# Reading an antibody interface with an ArsR-type protein

The target is a bacterial HTH ArsR-type domain-containing protein, and the binder is an antibody Fv.

Target sequence: MNKVEQILKILSDKNRLRIYKMLEAKRCCVCEIAYVLQIKQPSVSQHLKKMKDAGLIMSEQEGLWTNYYLTPTSQPYEKILLSVLSEWLGSDEIIQKDIEQIKSVDREMIPKE

Starting design: VH: EVKLHQSGAELVNPGASVKISCKAPGYTSTNNWLEWVKQRPGHGLEWIGEINPQTGKTNYNEKFKDKATFTADTSSNTAYMQLSSLTSDDSAVYYCAKRPRFYWGQGTTVTVSS VL: DIELTQSPSSMYASLGERVTITCKASQDVRIFLNWFQQKPGKSPKTLIYHATNLADGVPSRFSGSGSGQDYSLIISSLEFEDMGIYYCLQKFNSPLTFGGGTKLELK

Predicted complex (target, then binder):
Amino acid sequence: MNKVEQILKILSDKNRLRIYKMLEAKRCCVCEIAYVLQIKQPSVSQHLKKMKDAGLIMSEQEGLWTNYYLTPTSQPYEKILLSVLSEWLGSDEIIQKDIEQIKSVDREMIPKE
Amino acid sequence: EVKLHQSGAELVNPGASVKISCKAPGYTSTNNWLEWVKQRPGHGLEWIGEINPQTGKTNYNEKFKDKATFTADTSSNTAYMQLSSLTSDDSAVYYCAKRPRFYWGQGTTVTVSS
Amino acid sequence: DIELTQSPSSMYASLGERVTITCKASQDVRIFLNWFQQKPGKSPKTLIYHATNLADGVPSRFSGSGSGQDYSLIISSLEFEDMGIYYCLQKFNSPLTFGGGTKLELK
Repeated sequence: MNKVEQILKILSDKNRLRIYKMLEAKRCCVCEIAYVLQIKQPSVSQHLKKMKDAGLIMSEQEGLWTNYYLTPTSQPYEKILLSVLSEWLGSDEIIQKDIEQIKSVDREMIPKE
Repeated sequence: EVKLHQSGAELVNPGASVKISCKAPGYTSTNNWLEWVKQRPGHGLEWIGEINPQTGKTNYNEKFKDKATFTADTSSNTAYMQLSSLTSDDSAVYYCAKRPRFYWGQGTTVTVSS
Repeated sequence: DIELTQSPSSMYASLGERVTITCKASQDVRIFLNWFQQKPGKSPKTLIYHATNLADGVPSRFSGSGSGQDYSLIISSLEFEDMGIYYCLQKFNSPLTFGGGTKLELK
């Protein structure tokens, strides 16, 4: 119960749902996500920290960049929940635009804060 | 800087299949989606589709969904496009390019013989 | 599908001349538009990405502008090596689409 409650609690936020779908499309840094969401990088970092602390996402270092990605899962309930959520969101216009924009943004040309 | 290297020219028979490779160096080359594009005189440039080499996820232009199949090998930083049931309409130069800047591969010429 | 209309389809220009090529999208592409050059027998070379950003190794005489549906590629002072065909590409929505090209020839 505790893991699925954490996932539902974290994904009950509109921005974190958008981040989840962007990370499903590719690995992303803070600056890319912030550009697409049109919010400040510290706000994105707070969302990513909550998602990472809940085990929903992981990160890795690539040079000076921190790239975030979805945690692989083998738990049956978690896998079913996330796949249904992903399919449900797949037809949303905001989500579709987010996915195309996150693939098109160039992190090297985004000003760093 | 990402530099993409494609496999060499192919001369193939009608009805056969061909597999084109596109290799990118380094970790960053597999982080974003790789695009496949067809170029023929008189037909301009056509987007075939894309693959995320990290996840294997694909997105095909509906026009090419029955013609092209994308795969990737992350251990070698190489993406592949297979073209099936070749006809003379498939004779073209095929390019790969990497999002977001679309730095292009050198191209692979496929010639389908009569 | 987003249609890209380039103008002109071909042109002649003199060395040192300022050249402007336009690309009109059938709908808003929110600056997700690239420009590239292709010389005969060569692969494409990206000049401008994200409407205004100069690609690595591209001379500063090239620039891009525009937003929404209307975009321009500008060569401030034409050089001999700038001959070729110029294309726009929208990366805003699937399927990705290309302009028909603009052939630039020396007068």

Every structure here is predicted, and every verdict on binding is computed from those structures rather than measured. H: and L: mark the binder's heavy and light chains, each numbered sequentially, and unprefixed residues belong to the target. The parent is the best design so far.

The starting design sits mainly on the target's stretch from E100 to M109. In CDR-H3, H:R99 pairs with E100, H:P100 rests on S104, V105 and D106, and H:R101 pairs with D106 and E108. H:E50 forms a salt bridge with K103, while H:N32, H:W33 and H:N52 reach a second patch at A25 and K26. The light chain lies against Q101, S104, D106 and M109.

## 1. H:R101E

H:R101 forms salt bridges with D106 and E108. The glutamate form is predicted to perform far worse than the parent, and no reliable pose emerges. Placing a negative charge beside these carboxylates probably turns attraction into repulsion.

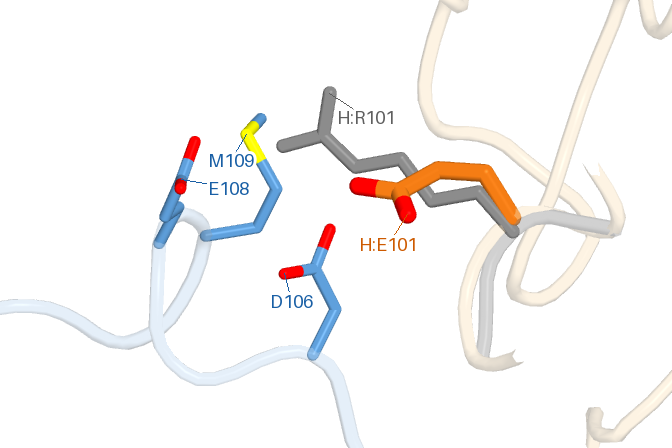
H:R101E is laid onto the parent's pose near D106, E108 and M109, with the old side chain gray, the new one orange and target residues blue. The close-ups each come from a single predicted structure, whose polar contacts are dashed; the text counts only contacts that most of the models share.

## 2. H:W33Y and H:R101L

H:W33 packs against A25 and K103 and hydrogen-bonds to the A25 backbone, while H:R101 pairs with D106 and E108. Following these substitutions, predicted binding is greatly reduced, and the complex cannot be placed with confidence. Leucine offers the acidic residues no polar partner, though the smaller ring at H:33 may share the blame.

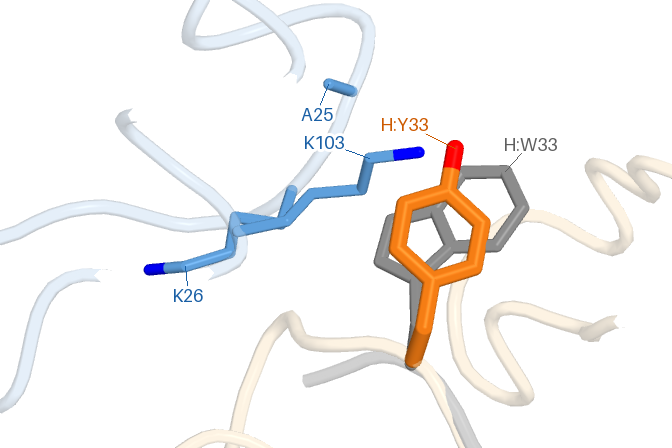
H:W33Y is overlaid on the parent's pose beside A25, K26 and K103.

## 3. H:E50N and L:H50R

H:E50 pairs with K103 but lies near the like-charged E100, and L:H50 grazes Y35, S104 and V105. Predicted binding goes down sharply, leaving no dependable pose. Losing the salt bridge could be responsible, as could crowding by the long arginine.

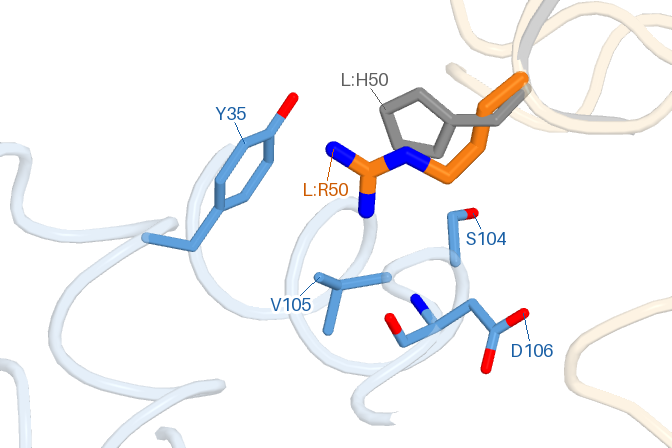
L:H50R is overlaid on the parent's pose among Y35, S104, V105 and D106.

## 4. H:N59R and L:R30G

H:N59 only brushes E100 and K103, and L:R30 only brushes Q101. Compared with the parent, this mutant computes as far worse, with an uncertain pose. Such faint contacts explain little, although the new arginine might repel K103 and glycine might loosen CDR-L1.

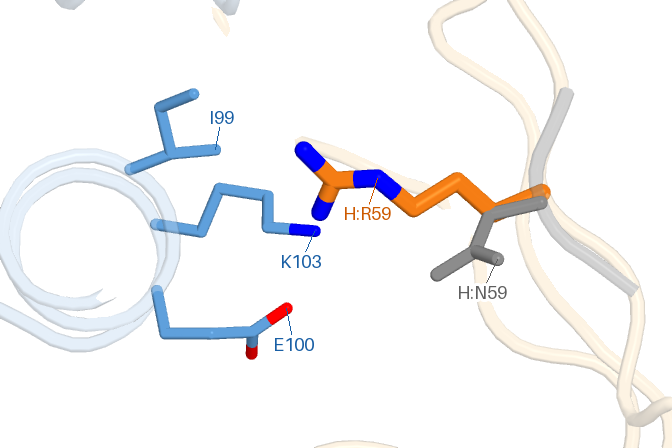
H:N59R is overlaid on the parent's pose near I99, E100 and K103.

## 5. L:V29I

L:V29, in CDR-L1, has no steady contact with the target. Isoleucine is predicted to make the binder more potent, and this mutant becomes the parent.

The new residue makes no steady contact either, but CDR-H1 engages differently. H:T30 now packs against R27, while H:N31 packs against K26 and takes over the hydrogen bond to the K103 backbone from H:N32. The extra methylene may alter internal packing and so adjust how the Fv sits.

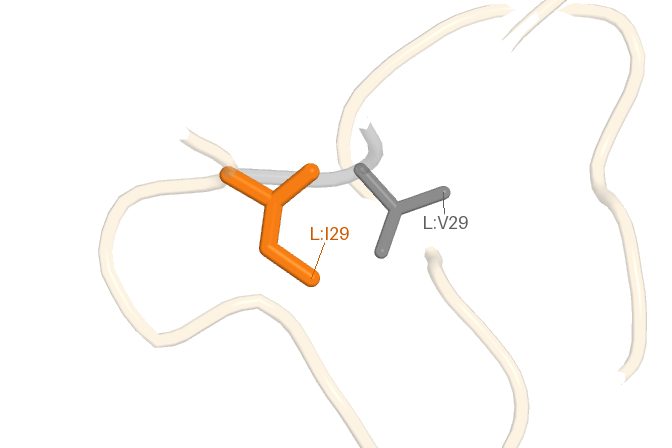
L:V29I is shown with no target residue close enough to draw.

## 6. H:N31Y and L:Y49H

H:N31 touches K26 and bonds to the K103 backbone, and the framework residue L:Y49 packs against M109. In the prediction, this form performs on a par with the parent, which is kept.

The histidine still reaches M109, but the new tyrosine finds no steady partner and other heavy-chain contacts lapse. H:N32 recovers the bond to K103, and L:H50 engages S104 and D106, which may compensate.

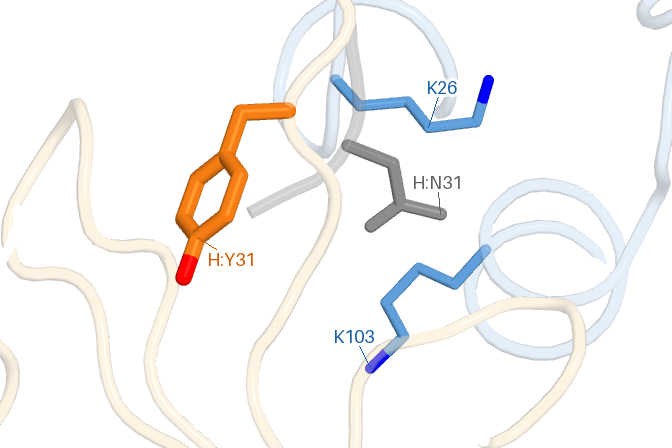
H:N31Y is shown beside K26 and K103.

## 7. H:T30S and H:R99G

H:T30 packs against R27. H:R99 forms a salt bridge with E100, hydrogen-bonds to the E100 backbone and to S104, and lies along K103 despite their like charges. After the substitutions, modelled binding is much weaker.

Serine only skims R27 and its surroundings, glycine makes no steady contact, and L:K91 loses its bond to the S104 backbone. Removing the well-connected arginine is the likelier cause, though it is not tested alone.

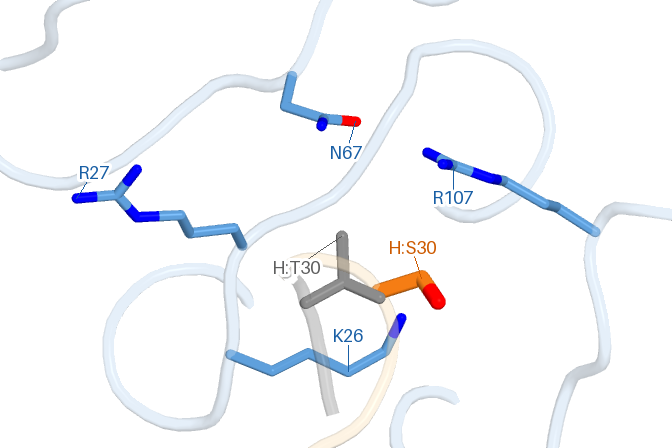
H:T30S is shown near K26, R27, N67 and R107.

## 8. H:R101P

Here the arginine bridging D106 and E108 is replaced on its own by proline. Expected binding falls steeply.

Proline packs against M109 but leaves the carboxylates without their partner, and the bond from L:K91 to S104 disappears. New backbone bonds from L:H50 apparently cannot make up for this. A proline directly after H:P100 may also constrain the loop.

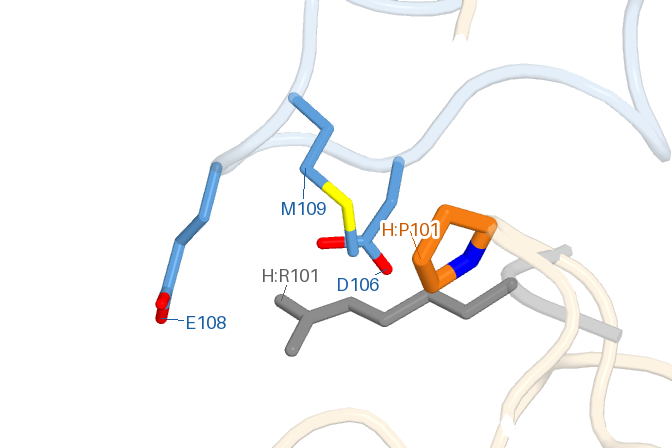
H:R101P is shown with D106, E108 and M109.

## 9. L:F92Y

L:F92, in CDR-L3, packs against Q101. Set against the parent, the mutant is predicted to be about equivalent and is not carried forward. Tyrosine keeps that contact and also reaches K97, so the ring seems to do the work while the hydroxyl adds little.

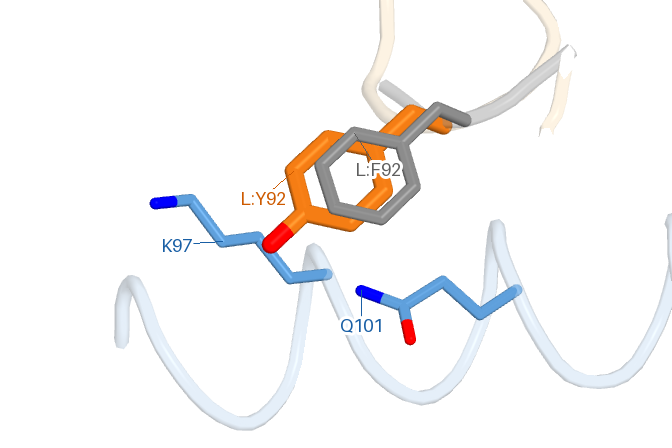
L:F92Y is shown beside K97 and Q101.

## 10. L:I31K and L:A55M

L:I31 just grazes Y35, and L:A55 has no steady target contact. Together the substitutions are expected to render the binder more potent, and both pass into the new parent.

Neither new side chain touches the target steadily, and L:H50 replaces L:N53 against M109. That small exchange does not clearly explain the gain, and neither substitution can be credited alone.

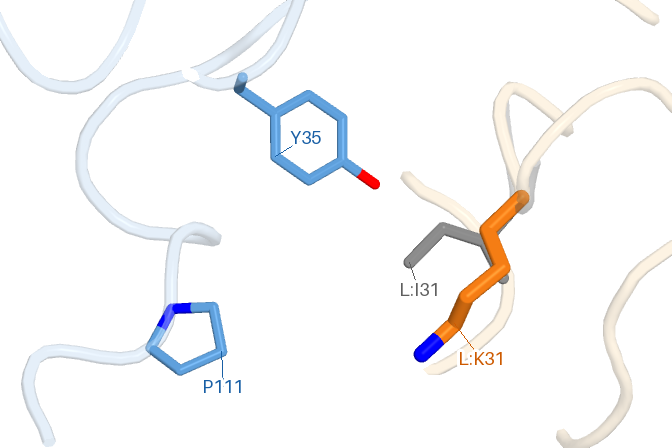
L:I31K is shown near Y35 and P111.

## 11. H:S29T and H:N31R

H:S29 hydrogen-bonds to E62, while H:N31 contacts K26 and the K103 backbone. This form is predicted to perform about as well as the parent, which stays.

The threonine loses E62. The arginine gains a salt bridge with E32, a bond to the R27 backbone and packing against R107, but it sits near the positive charges of K26 and R107. The gains and costs plausibly cancel.

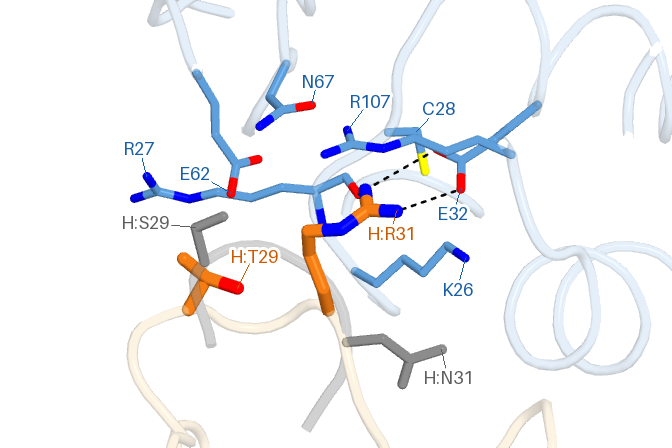
H:N31R and H:S29T are shown among K26, R27, E32, E62 and R107.

## 12. H:R101Y

Tyrosine now replaces the arginine that pairs with D106 and E108. Following H:R101Y, predicted binding is essentially unaltered, and the parent is retained.

Tyrosine hydrogen-bonds to D106 and packs against D106 and M109, while H:P100 trades V105 and D106 for M109. A positive charge is therefore apparently optional here. A long side chain that donates a hydrogen bond to D106 seems sufficient, which fits the poor results of the glutamate, leucine and proline mutants.

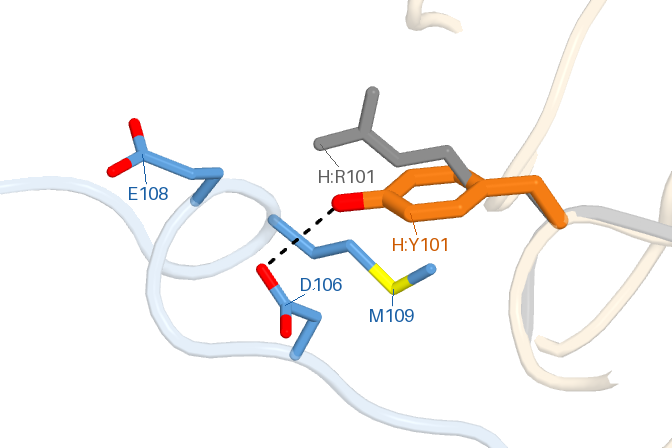
H:R101Y is shown with D106, E108 and M109.

## 13. H:W33F and L:F32L

H:W33 bonds to the A25 backbone and packs against K103, and L:F32 lies against Y35, Q101, S104 and V105. Computed binding stays about where it was, so neither substitution is kept.

Phenylalanine gives up the hydrogen bond but packs against K26 and K103. Leucine retains Q101 and S104, while L:R30 picks up packing against Y35. Smaller hydrophobic side chains seem able to cover the essential surface in this combination.

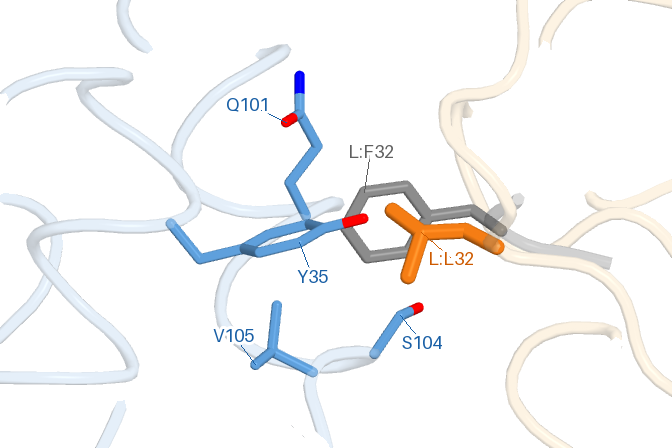
L:F32L is shown among Y35, Q101, S104 and V105.

## 14. H:S29T

H:S29, which hydrogen-bonds to E62, is now changed alone. The model rates the mutant roughly equal to the parent, which stands. Threonine keeps the bond this time and adds packing against E62, while H:R99 loses its bond to the E100 backbone. Either small hydroxyl side chain appears to serve.

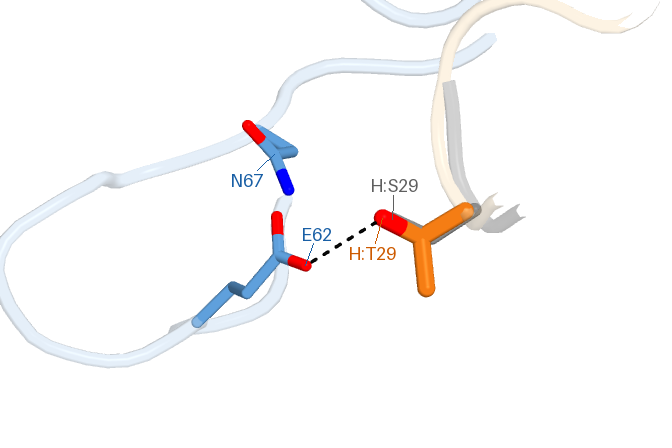
H:S29T is shown beside E62 and N67.

## 15. H:R101H and L:R30T

H:R101 pairs with D106 and E108. In this parent, L:R30 hydrogen-bonds to Q101 and the Y35 backbone and packs against Q38. The substitutions are predicted to leave the binder less potent.

Histidine packs against D106 without a hydrogen bond, and threonine makes no steady contact. Both may be too short to reach the polar partners of the arginines, but their separate costs are unknown.

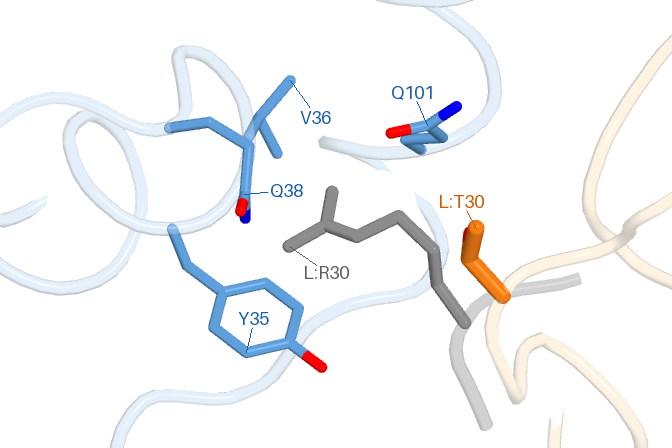
L:R30T is shown near Y35, V36, Q38 and Q101.

## 16. H:T55D and L:N93G

H:T55, in CDR-H2, has no steady target contact, and L:N93 lightly touches K97 and E100. This form is predicted to perform better than the parent and takes its place.

Aspartate makes no steady contact, glycine only grazes E100, and H:R99 loses its bond to the E100 backbone. The contacts do not account for the improvement. Altered loop flexibility or overall charge might contribute.

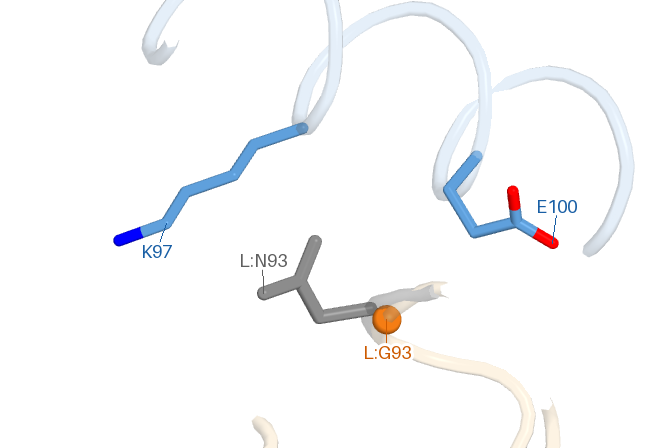
L:N93G is shown near K97 and E100.

## 17. L:K91Y and L:F92Y

L:K91 packs against S104 and shares a backbone hydrogen bond with it, while L:F92 packs against Q101. With both tyrosines in place, predicted binding is greatly reduced.

The local contacts persist, but L:Y49 loses its packing against D106 and L:H50 its packing against Y35. Since L:F92Y alone changes little in an earlier parent, suspicion falls on L:K91Y, whose bulky ring may disturb its neighbors.

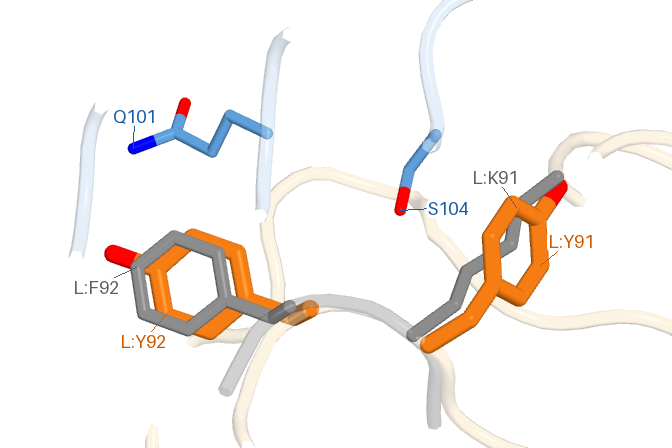
L:K91Y and L:F92Y are shown with Q101 and S104.

## 18. H:N31L and L:F32L

H:N31 contacts K26 and the K103 backbone, and L:F32 covers Y35, Q101, S104 and V105. Modelled binding drops a long way.

The leucine at H:31 has no steady partner, and the one at L:32 keeps only Q101 and S104. The contacts of H:S29 with E62, H:T30 with R27 and H:K57 with E24 also vanish. Other mutants tolerate L:F32L or the loss of H:N31, so the cause may be leucine specifically at H:31, or weakening both sides at once.

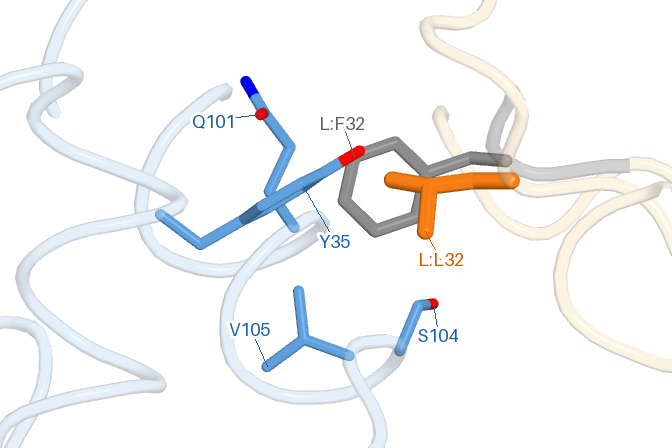
L:F32L is shown against Y35, Q101, S104 and V105.

## The best design and what the target favors

The best design is mutant 16, which carries L:V29I, L:I31K, L:A55M, H:T55D and L:N93G. It is predicted to bind far better than the starting design, with a confidently modelled interface.

Final design: VH: EVKLHQSGAELVNPGASVKISCKAPGYTSTNNWLEWVKQRPGHGLEWIGEINPQDGKTNYNEKFKDKATFTADTSSNTAYMQLSSLTSDDSAVYYCAKRPRFYWGQGTTVTVSS VL: DIELTQSPSSMYASLGERVTITCKASQDIRKFLNWFQQKPGKSPKTLIYHATNLMDGVPSRFSGSGSGQDYSLIISSLEFEDMGIYYCLQKFGSPLTFGGGTKLELK

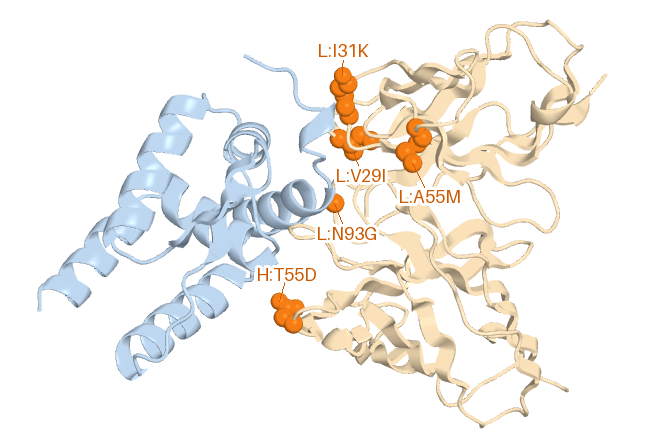
The whole final complex shows the target in pale blue and the binder in pale orange, with side chains that differ from the start as orange spheres.

The predictions favor preserving the grip on E100 through M109. H:101 is the best-tested position and calls for a long hydrogen-bond donor facing D106, either arginine or tyrosine. They also favor keeping H:R99 against E100 and S104, H:E50 against K103, and L:R30 against Y35 and Q101, although these residues are changed only alongside others. H:P100 covers the center and is never varied.

Around this core, the models accept tryptophan or phenylalanine at H:33, phenylalanine or tyrosine at L:92, and serine or threonine at H:29. Phenylalanine is the safer choice at L:32.

The predictions argue against glutamate or proline at H:101 and, less directly, against leucine or histidine there, glycine at H:99, tyrosine at L:91 and leucine at H:31. Every predicted gain comes from positions with little or no target contact, so the favored approach is to keep the central polar contacts and vary the residues around and behind them.